# Engineering an antibody Fv against an Elstera nucleotidyl transferase domain protein

The target is the polymerase nucleotidyl transferase domain-containing protein from Elstera.

Target sequence: MSRADLILLLRHHAPELQQAGVRHLSLFGSVARNEATESSDIDLAAEFAPDIRLDLWQLSAVQRQLSAVVGQRVDLVPEPVTRPALQQAIERDRVFVF

Starting Fv, numbered sequentially along each chain: VH: EVQLQESGAELMKPGASVKISCKATGYTRRNYDMEWIKQRPGHSLEWIGEIDIKKGSTYYNEKVKGKVTFTADASSNTAYMQLSSLTSEDSAVYYCARGHTPLDYWGQGTTLTVSS VL: DIELTQSPATLSVTPGDSVSLSCRASQSVDKGLHWYQQKSHESPRLLIKYASKLESGIPSRFSGSGSGTDFTLSINSVETEDFGVYFCQQAYDLTFTFGGGTKLDIK

Computed backbone of the complex, before any changes:
């Protein structure tokens, strides 16, 4: 799946993601850089609504549904992140989805 | 490589409690939940629930509420499942498994036999 | 809970035959369906992930197809090592569920 096709697919599902509390969604990593292989994970960064209380199973549920929609492993990282190297990689690569 | 090692087989009497362990070793890219799955002889697989080993957060299948308690020791990367008030319906193989979607690592299984 | 219905319950085949196993979901799981093989006295082994992606180390005679509610696992030219039980699984919902299994037996 091309990066452009992936973005369109994710935007199509934006209402469900926003209902689950995702305010903004971005690509980063190898897919965002157009360097992905067939075995690459899809790295997504999500900004959740400020009043959302994230817990393990809600984050896991969003991640599982995204993986099912895409048909490929999605690694979902909630922003803001605490690891400086990860934050820098996200900002360097960021491609906004919504 | 991730490996999941479960505790040994158990023979228990009705009404007792048992605690099964699952130790994870090896590298993981992310902290995954530990999943627990039940399989009675000749039956399919039944998901029991999950635990985040680091945070201790748990989620149980509604069907097993009150029967099962998950705990974890983050320092040893070990998850525990305690079953209480055992009946013959609890006789099964219990697996731990790991992965966020799908379950790509499985323990060897712990056989629990509950007999009067 | 999302119910997964596997059919047939049992297949008896000769090595070399090609077979297809069915899994139907009670509601859409998109591509979030996985296939496992379980041989006698062993833990399940992941075969196919996300409906159609072959897990590393699994022979290419295995393939998967489908999306939404209808899914198929195909084995092209069954080998003696393929006999066992096959389960489909969804993790689309918060509650993971498995199908009832299809037993692949030698004729």
């Amino acid at each position: 799946m091309s990066r452009a096709d992936l973005i369109l697919l994710l935007r199509h599902h934006a209402p469900e993601l926003q209902q689950a509390g995702v305010r903004h969604l971005s690509l980063f990593g190898s897919v965002a850089r157009n360097e992905a292989t067939e075995s690459s994970d899809i790295d997504l960064a999500a900004e959740f609504a400020p009043d959302i209380r994230l817990d393990l199973w809600q984050l896991s549920a969003v991640q599982r549904q995204l993986s099912a929609v895409v048909g490929q492993r999605v690694d979902l990282v909630p922003e803001p992140v605490t690891r400086p190297a990860l934050q820098q990689a996200i900002e360097r690569d960021r491609v906004f989805v919504f | 490589e991730v490996q999941l090692q479960e505790s040994g087989a158990e023979l228990m009497k009705p009404g007792a409690s048992v605690k099964i362990s699952c130790k994870a070793t090896g590298y993981t890219r992310r902290n995954y939940d530990m999943e627990w799955i039940k399989q009675r002889p000749g039956h399919s697989l039944e998901w029991i629930g999950e635990i985040d080993i680091k945070k201790g957060s748990t989620y149980y299948n509604e069907k097993v509420k009150g029967k099962v308690t998950f705990t974890a020791d983050a320092s040893s990367n070990t998850a525990y499942m305690q079953l209480s008030s055992l009946t013959s319906e609890d006789s099964a193989v219990y697996y731990c498994a790991r992965g966020h979607t799908p379950l790509d690592y499985w323990g060897q299984g712990t056989t629990l036999t509950v007999s009067s | 809970d999302i119910e997964l219905t596997q059919s047939p319950a049992t297949l008896s085949v000769t090595p070399g035959d090609s077979v297809s196993l069915s899994c139907r979901a009670s509601q859409s799981v998109d591509k979030g369906l996985h296939w496992y093989q379980q041989k006698s006295h062993e833990s399940p082994r992941l075969l196919i992930k996300y409906a159609s992606k072959l897990e590393s180390g699994i022979p290419s005679r295995f393939s998967g197809s489908g999306s939404g509610t209808d899914f198929t696992l195909s084995i092209n030219s069954v080998e003696t090592e393929d006999f066992g039980v096959y389960f489909c699984q969804q993790a689309y919902d918060l509650t993971f569920t498995f199908g009832g299994g299809t037993k692949l037996d030698i004729k």

All structures and binding effects described here are computed, and none has been measured.

## The VH loops and the edges of the VL site

Step 1 combines VH H100D with VL D93W. VH H100 only grazes target R64, while VL D93 makes a backbone hydrogen bond to it. The predicted effect is that binding gets neither stronger nor weaker, so the starting Fv remains the template, the best design so far.

VH D100 forms a salt bridge with target R73, and VH E50 forms another with target R64. VH R29 and W47 settle against target R73 and W57, respectively, but VL W93 loses the backbone bond. The gains and the loss may offset each other.

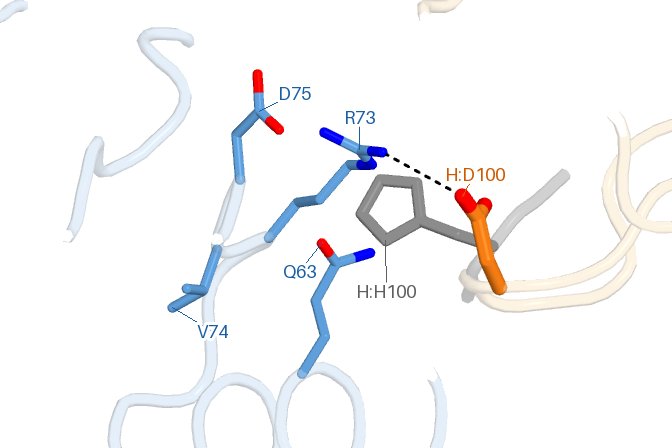
VH H100D beside target Q63, R73, V74 and D75, with the old side chain gray, the new one orange and target residues blue. Here and below, any dashes link polar atoms that lie close in one sampled model; a bond that most other predictions lack is treated as absent in the text.

Step 2 tries VH D33T, at a CDR-H1 position with no lasting target contact. Predicted binding remains comparable, and the template is kept. The threonine finds no partner either. Elsewhere, VH R30 pairs with target D43 and VH H100 hydrogen-bonds to target Q63 and R73, while VL A91 loses its backbone bond to target R64. These shifts seem to bring no net benefit.

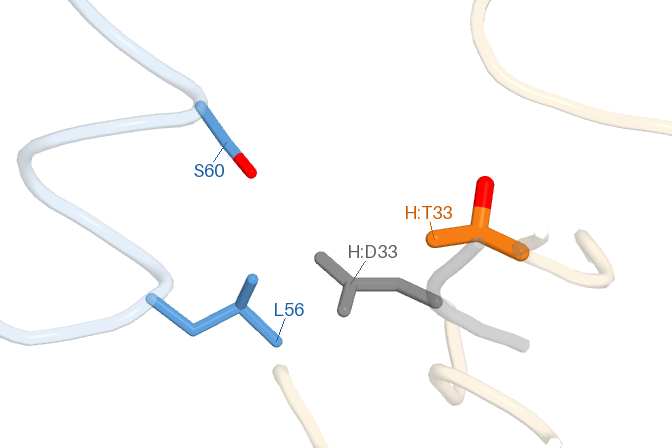
VH D33T, shown with target L56 and S60.

Step 3 joins VH R30F/Y32E to VL D30M. VH R30 and Y32 brush target D75 and R73, respectively, and VL D30 rests against target A68 and V69. With these mutations in place, modelled binding stays level, and none is kept.

Neither new VH residue holds a contact, though VH H100 gains a hydrogen bond to target Q63. VL M30 covers the same two residues as the aspartate did. The light CDR-H1 contacts appear dispensable.

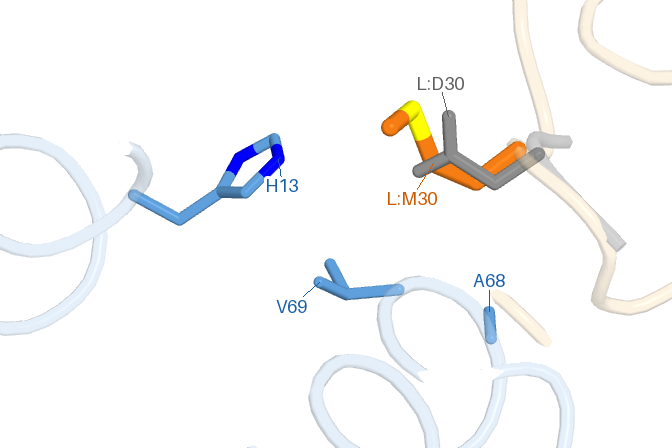
VL D30M near target H13, A68 and V69.

## The target helix and the loop that follows it

Step 4 makes VL Y50K. This CDR-L2 tyrosine lies across target S67, G71, Q72 and R73, where a helix runs into a loop. The expected effect is that binding gets much weaker, and the mutation is dropped.

The variant has no reliable bound pose, so its contacts are unknown. A flexible lysine probably cannot replace the ring's broad packing surface, and its positive charge may be unwelcome beside target R73.

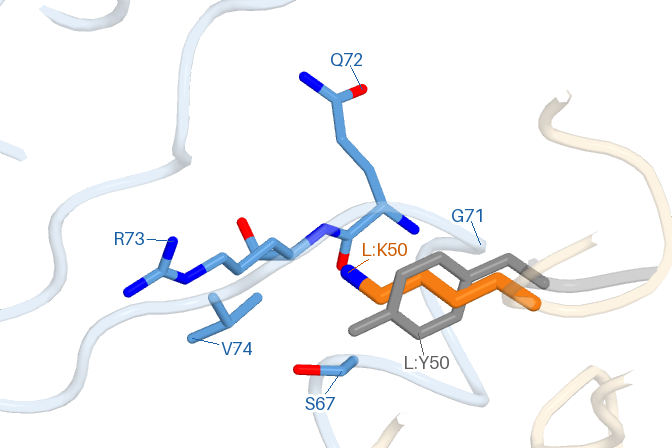
VL Y50K laid onto the template's pose, with target S67, G71, Q72, R73 and V74.

Step 5 introduces VH R29Y and VL G32I/A91Y. VH R29 has no stable contact, VL G32 just reaches target A68, and VL A91 makes a backbone hydrogen bond to target R64. Predicted binding deteriorates sharply, and the template stands.

The complex cannot be modelled with confidence. Two bulky side chains replacing small VL residues could crowd the target helix, although no single mutation can be blamed.

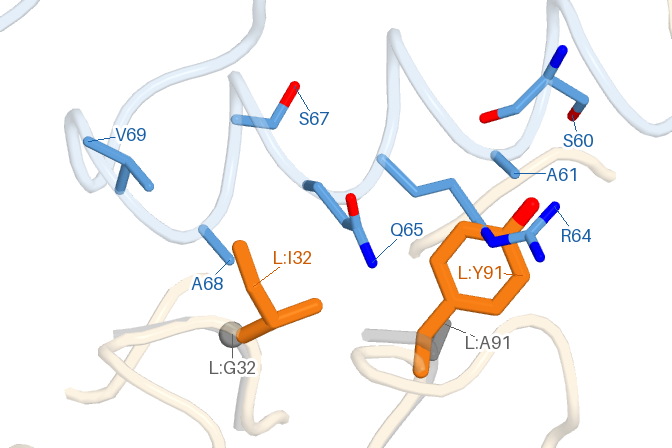
VL G32I/A91Y laid onto the template's pose, with target residues including R64, Q65 and A68.

Step 6 tests VH R30K/H100D, whose original residues skim target D75 and R64, respectively. With the pair in place, computed binding stays level, and the template is unchanged.

VH K30 still skims target D75, while VH D100 only brushes target Q63 and R73, so its salt bridge from step 1 seems easily lost. VH E50 pairs with target R64 and VH T101 gains a backbone bond to target R73, but VL A91 loses its bond to target R64.

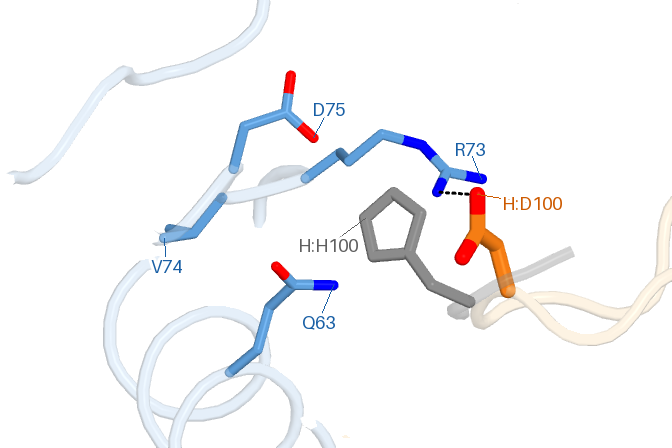
VH H100D with target Q63, R73, V74 and D75.

Step 7 pairs VH D33P with VL F96Y. VH D33 has no regular partner, whereas VL F96 lies against target R64. Binding is predicted to get neither stronger nor weaker, and neither mutation is retained.

VL Y96 preserves the ring's packing and adds a hydrogen bond to target R64. That arginine also gains VH E50 as a partner but loses VL A91. VH R30 pairs with target D43, and VH Y32 meets target R73. Polar bonds around the arginine may be substituting for one another.

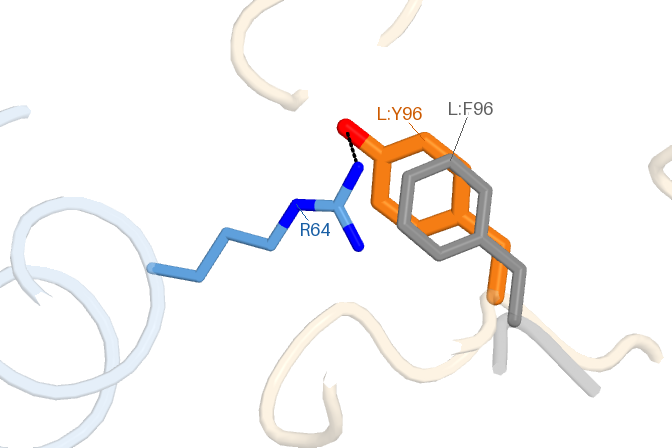
VL F96Y beside target R64.

Step 8 makes VL Y50M/A91G, changing the ring that covers target S67 and G71 to R73 and the alanine whose backbone bonds to target R64. Modelled binding deteriorates greatly, and both mutations are discarded.

No dependable pose emerges. Given step 4, losing the tyrosine is a plausible cause, which would mean that an uncharged flexible chain is also a poor substitute. The glycine may contribute by loosening CDR-L3.

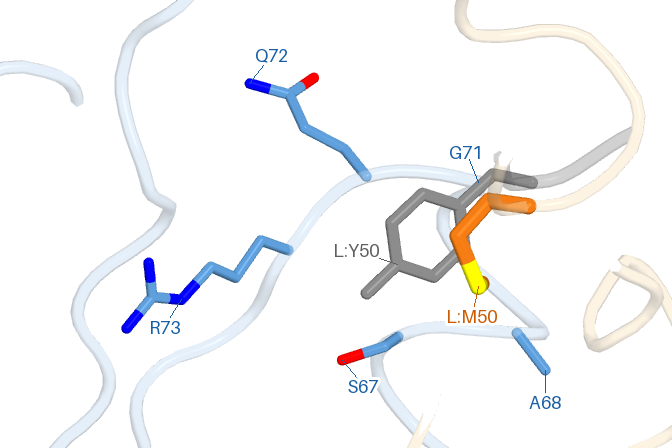
VL Y50M laid onto the template's pose, with target S67, A68, G71, Q72 and R73.

Step 9 tries VL L94V/F96W. VL L94 contacts target W57 and A61, and VL F96 contacts target R64. With these mutations in place, predicted binding falls, so the template stays.

VL V94 keeps target W57 and gains a backbone bond to target R64, but no longer reaches target A61. VL W96 still lies against the arginine, while VL A91 loses its bond there. The shorter valine may cover the helix less well, or the larger ring may disturb the arginine's position.

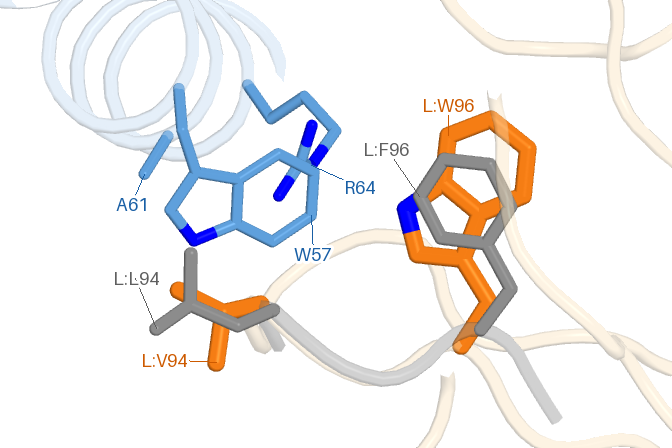
VL L94V/F96W with target W57, A61 and R64.

Step 10 combines VH D33L with VL G32L/Y50W. VH D33 lacks a steady contact, VL G32 grazes target A68, and VL Y50 spans the end of the helix and the adjoining loop. The computed effect is that binding gets far weaker, and the set is rejected.

There is no trustworthy pose to inspect. Every variant that enlarges VL G32 or replaces VL Y50 has now fared poorly, suggesting a close fit that even another aromatic ring may upset. This step cannot separate the two effects.

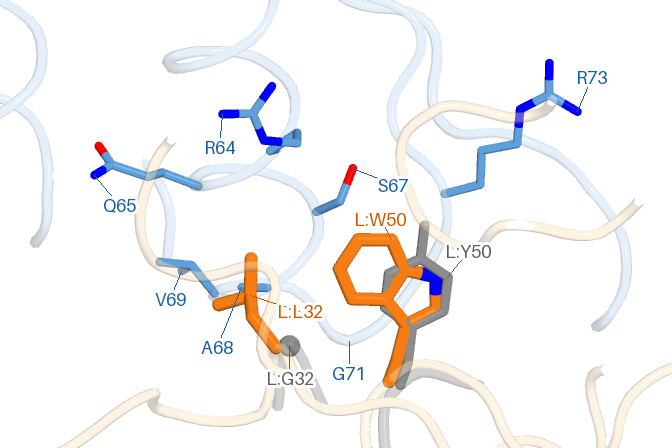
VL G32L/Y50W laid onto the template's pose, with target residues including S67, A68, G71 and R73.

## CDR-L1, CDR-L3 and the CDR-H1 rim

Step 11 brings together VH Y32W and VL D30Y/L94Q. VH Y32 brushes target R73, VL D30 lies on target A68 and V69, and VL L94 lies on target W57 and A61. Predicted binding improves, and this variant becomes the template.

VL Y30 keeps both contacts and extends to target H13. VL Q94 retains the leucine's packing, hydrogen-bonds to the backbone of target W57 and makes a backbone bond to target R64. That arginine gains a salt bridge with VH E50 and loses its bonds to VL A91 and D93. VH W32 has no lasting contact, so the broader ring and new amide on VL are the likelier contributors, though neither is tested alone.

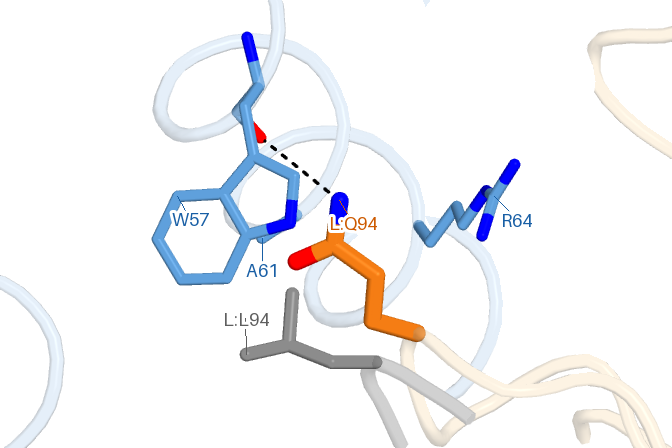
VL L94Q with target W57, A61 and R64.

Step 12 makes VH R30N/N31G. In this template VH R30 forms a salt bridge with target D43, while VH N31 has no stable partner. With both replaced, expected binding stays level, and the template is kept.

Neither new residue engages the target, and VL Q94 loses its backbone bond to target R64. The salt bridge apparently adds little, as is common for charge pairs exposed to water.

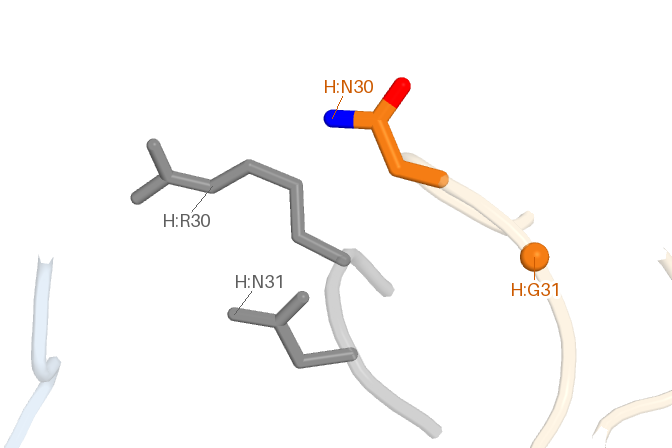
VH R30N/N31G, with the template laid onto the new pose and no target residue near enough to draw.

Step 13 tests VL D93G, removing a CDR-L3 aspartate that now only grazes target R64. The predicted effect is that binding gets stronger, and the mutation joins the template.

VL G93 and A91 both make backbone bonds to target R64, which gives up its links to VH E50 and VL Q94. VL F96 also comes against target W57. The gain belongs to this one mutation. Glycine permits backbone angles that other residues resist, and it probably lets the loop fit the helix more closely.

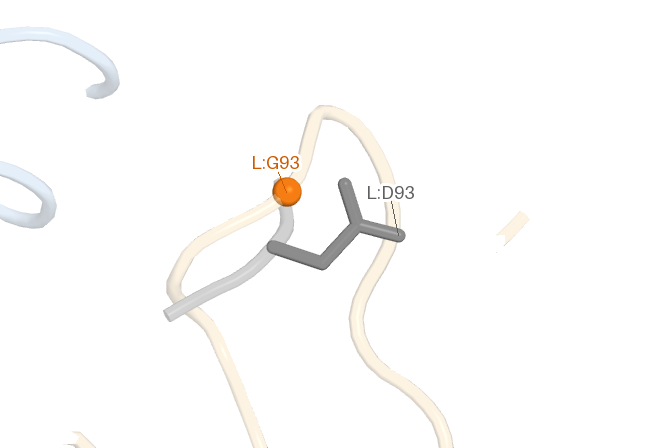
VL D93G, with no target residue close enough to be shown.

## CDR-H3 and CDR-L3 around target R64

Step 14 tries VH H100N, where the histidine lightly touches target Q63 and R73. Computed binding remains comparable, so the histidine stays.

VH N100 hydrogen-bonds to target S60, while VL G93 loses its bond to target R64. One bond may compensate for the other, or the glycine's benefit may lie more in loop shape than in any single bond.

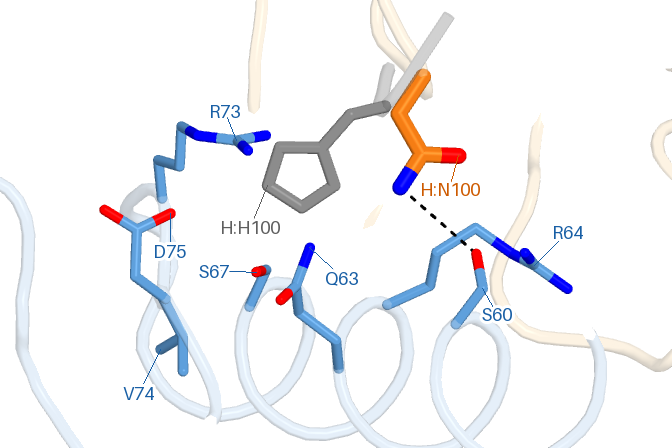
VH H100N with target residues including S60, Q63, R64 and R73.

Step 15 combines VH H100N with VL V29I/Q94L. All three template residues make only glancing contacts: VH H100 with target Q63 and R73, VL V29 with target A68, and VL Q94 with target W57, A61 and R64. With these mutations in place, modelled binding falls, and none is carried forward.

VH N100 makes a backbone bond to target R73, VH S57 meets target L56, and VL I29 still grazes target A68. VL L94 rests on target W57 and makes a backbone bond to target R64. However, VL Y30 loses target A68 and VL F96 loses target W57. This lost aromatic packing may outweigh the additions.

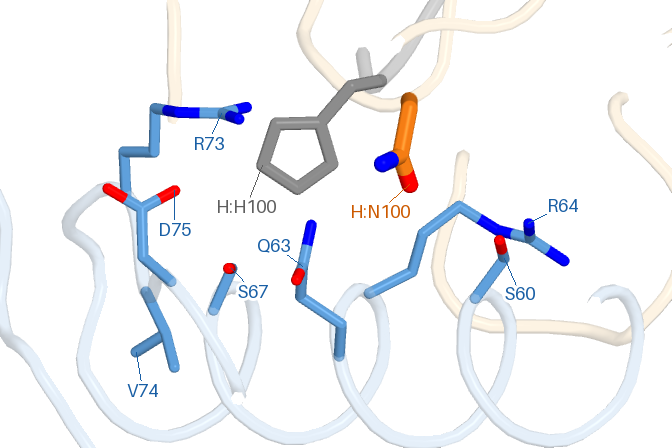
VH H100N with target residues including Q63, S67, R73 and D75.

Step 16 joins VH H100D to VL G93L/Q94L. VH H100 and VL Q94 have the glancing contacts just described, and VL G93 bonds through its backbone to target R64. The expected effect is that binding gets weaker, and the template is retained.

VH D100 gains a hydrogen bond to target Q63 and a salt bridge with target R73. VL L94 contacts target W57 and A61 and bonds to target R64, but VL L93 only brushes target R64 and Q65. Both VH W47 and VL F96 come away from target W57. Steps 15 and 16 share VL Q94L and lost ring packing on that tryptophan, which suggests a common cause without proving one.

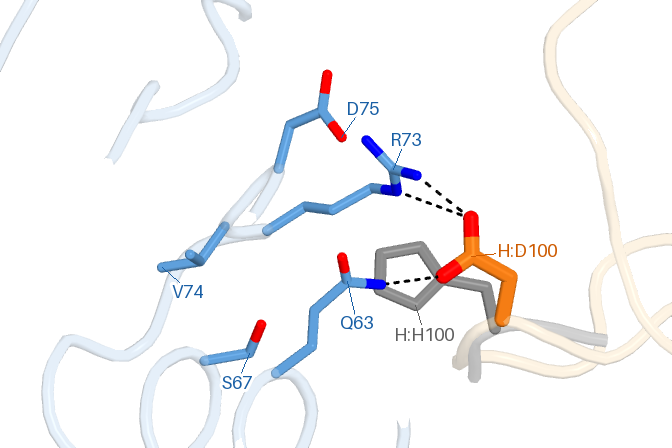
VH H100D with target Q63, S67, R73, V74 and D75.

## CDR-H2 and the VL surface facing target Q65

Step 17 makes VH D52N, neutralizing an aspartate that just reaches target L56. Predicted binding remains comparable, and the mutation is not kept. The asparagine holds no contact, so the charge at this position probably matters little.

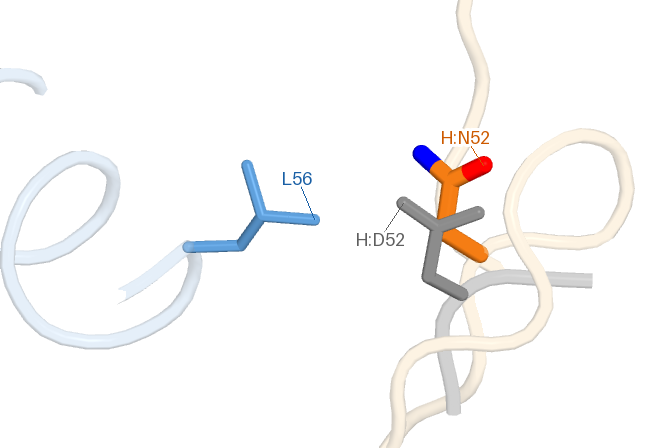
VH D52N near target L56.

Step 18 pairs VH T58S with VL Y92V. VH T58 has no lasting target contact, while VL Y92 lies against target Q65 and A68. With the pair in place, predicted binding rises, and both mutations enter the template.

VH S58 likewise holds no contact, and VL V92 only skims target R64 and A68. VL Y30, however, now reaches target E16 and hydrogen-bonds to target Q65. VH H100 settles against target R64, while VL K53 loses its packing on target Q72. The smaller valine may free room for VL Y30, although a contribution from the serine cannot be excluded.

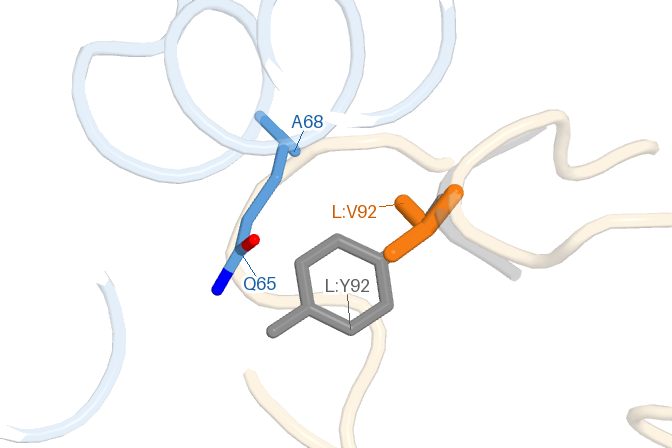
VL Y92V with target Q65 and A68.

## What the target wants from a binder

The best design is the product of step 18, carrying VH Y32W/T58S and VL D30Y/Y92V/D93G/L94Q. Its predicted binding is far better than that of the starting Fv, and its interface is modelled with confidence.

Final Fv: VH: EVQLQESGAELMKPGASVKISCKATGYTRRNWDMEWIKQRPGHSLEWIGEIDIKKGSSYYNEKVKGKVTFTADASSNTAYMQLSSLTSEDSAVYYCARGHTPLDYWGQGTTLTVSS VL: DIELTQSPATLSVTPGDSVSLSCRASQSVYKGLHWYQQKSHESPRLLIKYASKLESGIPSRFSGSGSGTDFTLSINSVETEDFGVYFCQQAVGQTFTFGGGTKLDIK

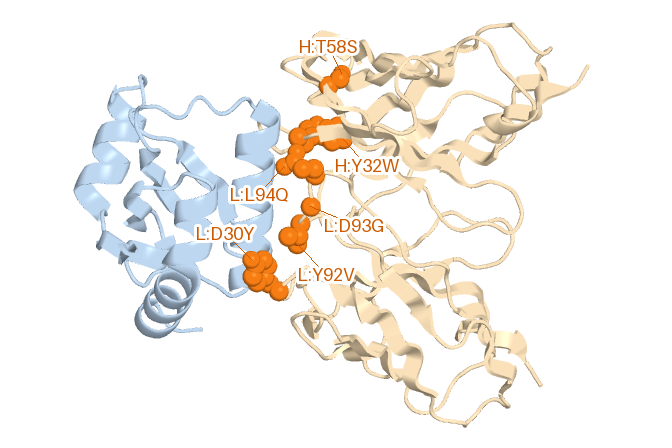
The final complex, with the target pale blue, the binder pale orange and side chains that differ from the start as orange spheres.

The predictions favor a binder that holds the target helix from W57 to V69 mainly through VL. Where the helix ends, they favor tyrosine at VL 50, supported by a backbone bond from VL K31 to target A68 and hydrogen bonds from VL K53 to target G71 and Q72. A tyrosine at VL 30, with a small neighbor at VL 92, extends the contact to target H13 and E16.

Target R64 is best served by backbone bonds from VL A91 and a glycine at VL 93, with VL F96, VH H100 and VH T101 packed around it. Target W57 suits a largely aromatic pocket of VH W47, E50 and Y59 and VL F96, with a glutamine at VL 94 for hydrogen bonding. Of the retained mutations, only VL D93G shows its predicted benefit in isolation.

The predictions argue against replacing VL Y50 and, from combined mutations only, against bulk at VL 32 and 91 or a return to leucine at VL 94. Extra salt bridges from CDR-H1 or VH 100 bring no evident gain, so the fit of the VL loops is the better place to invest.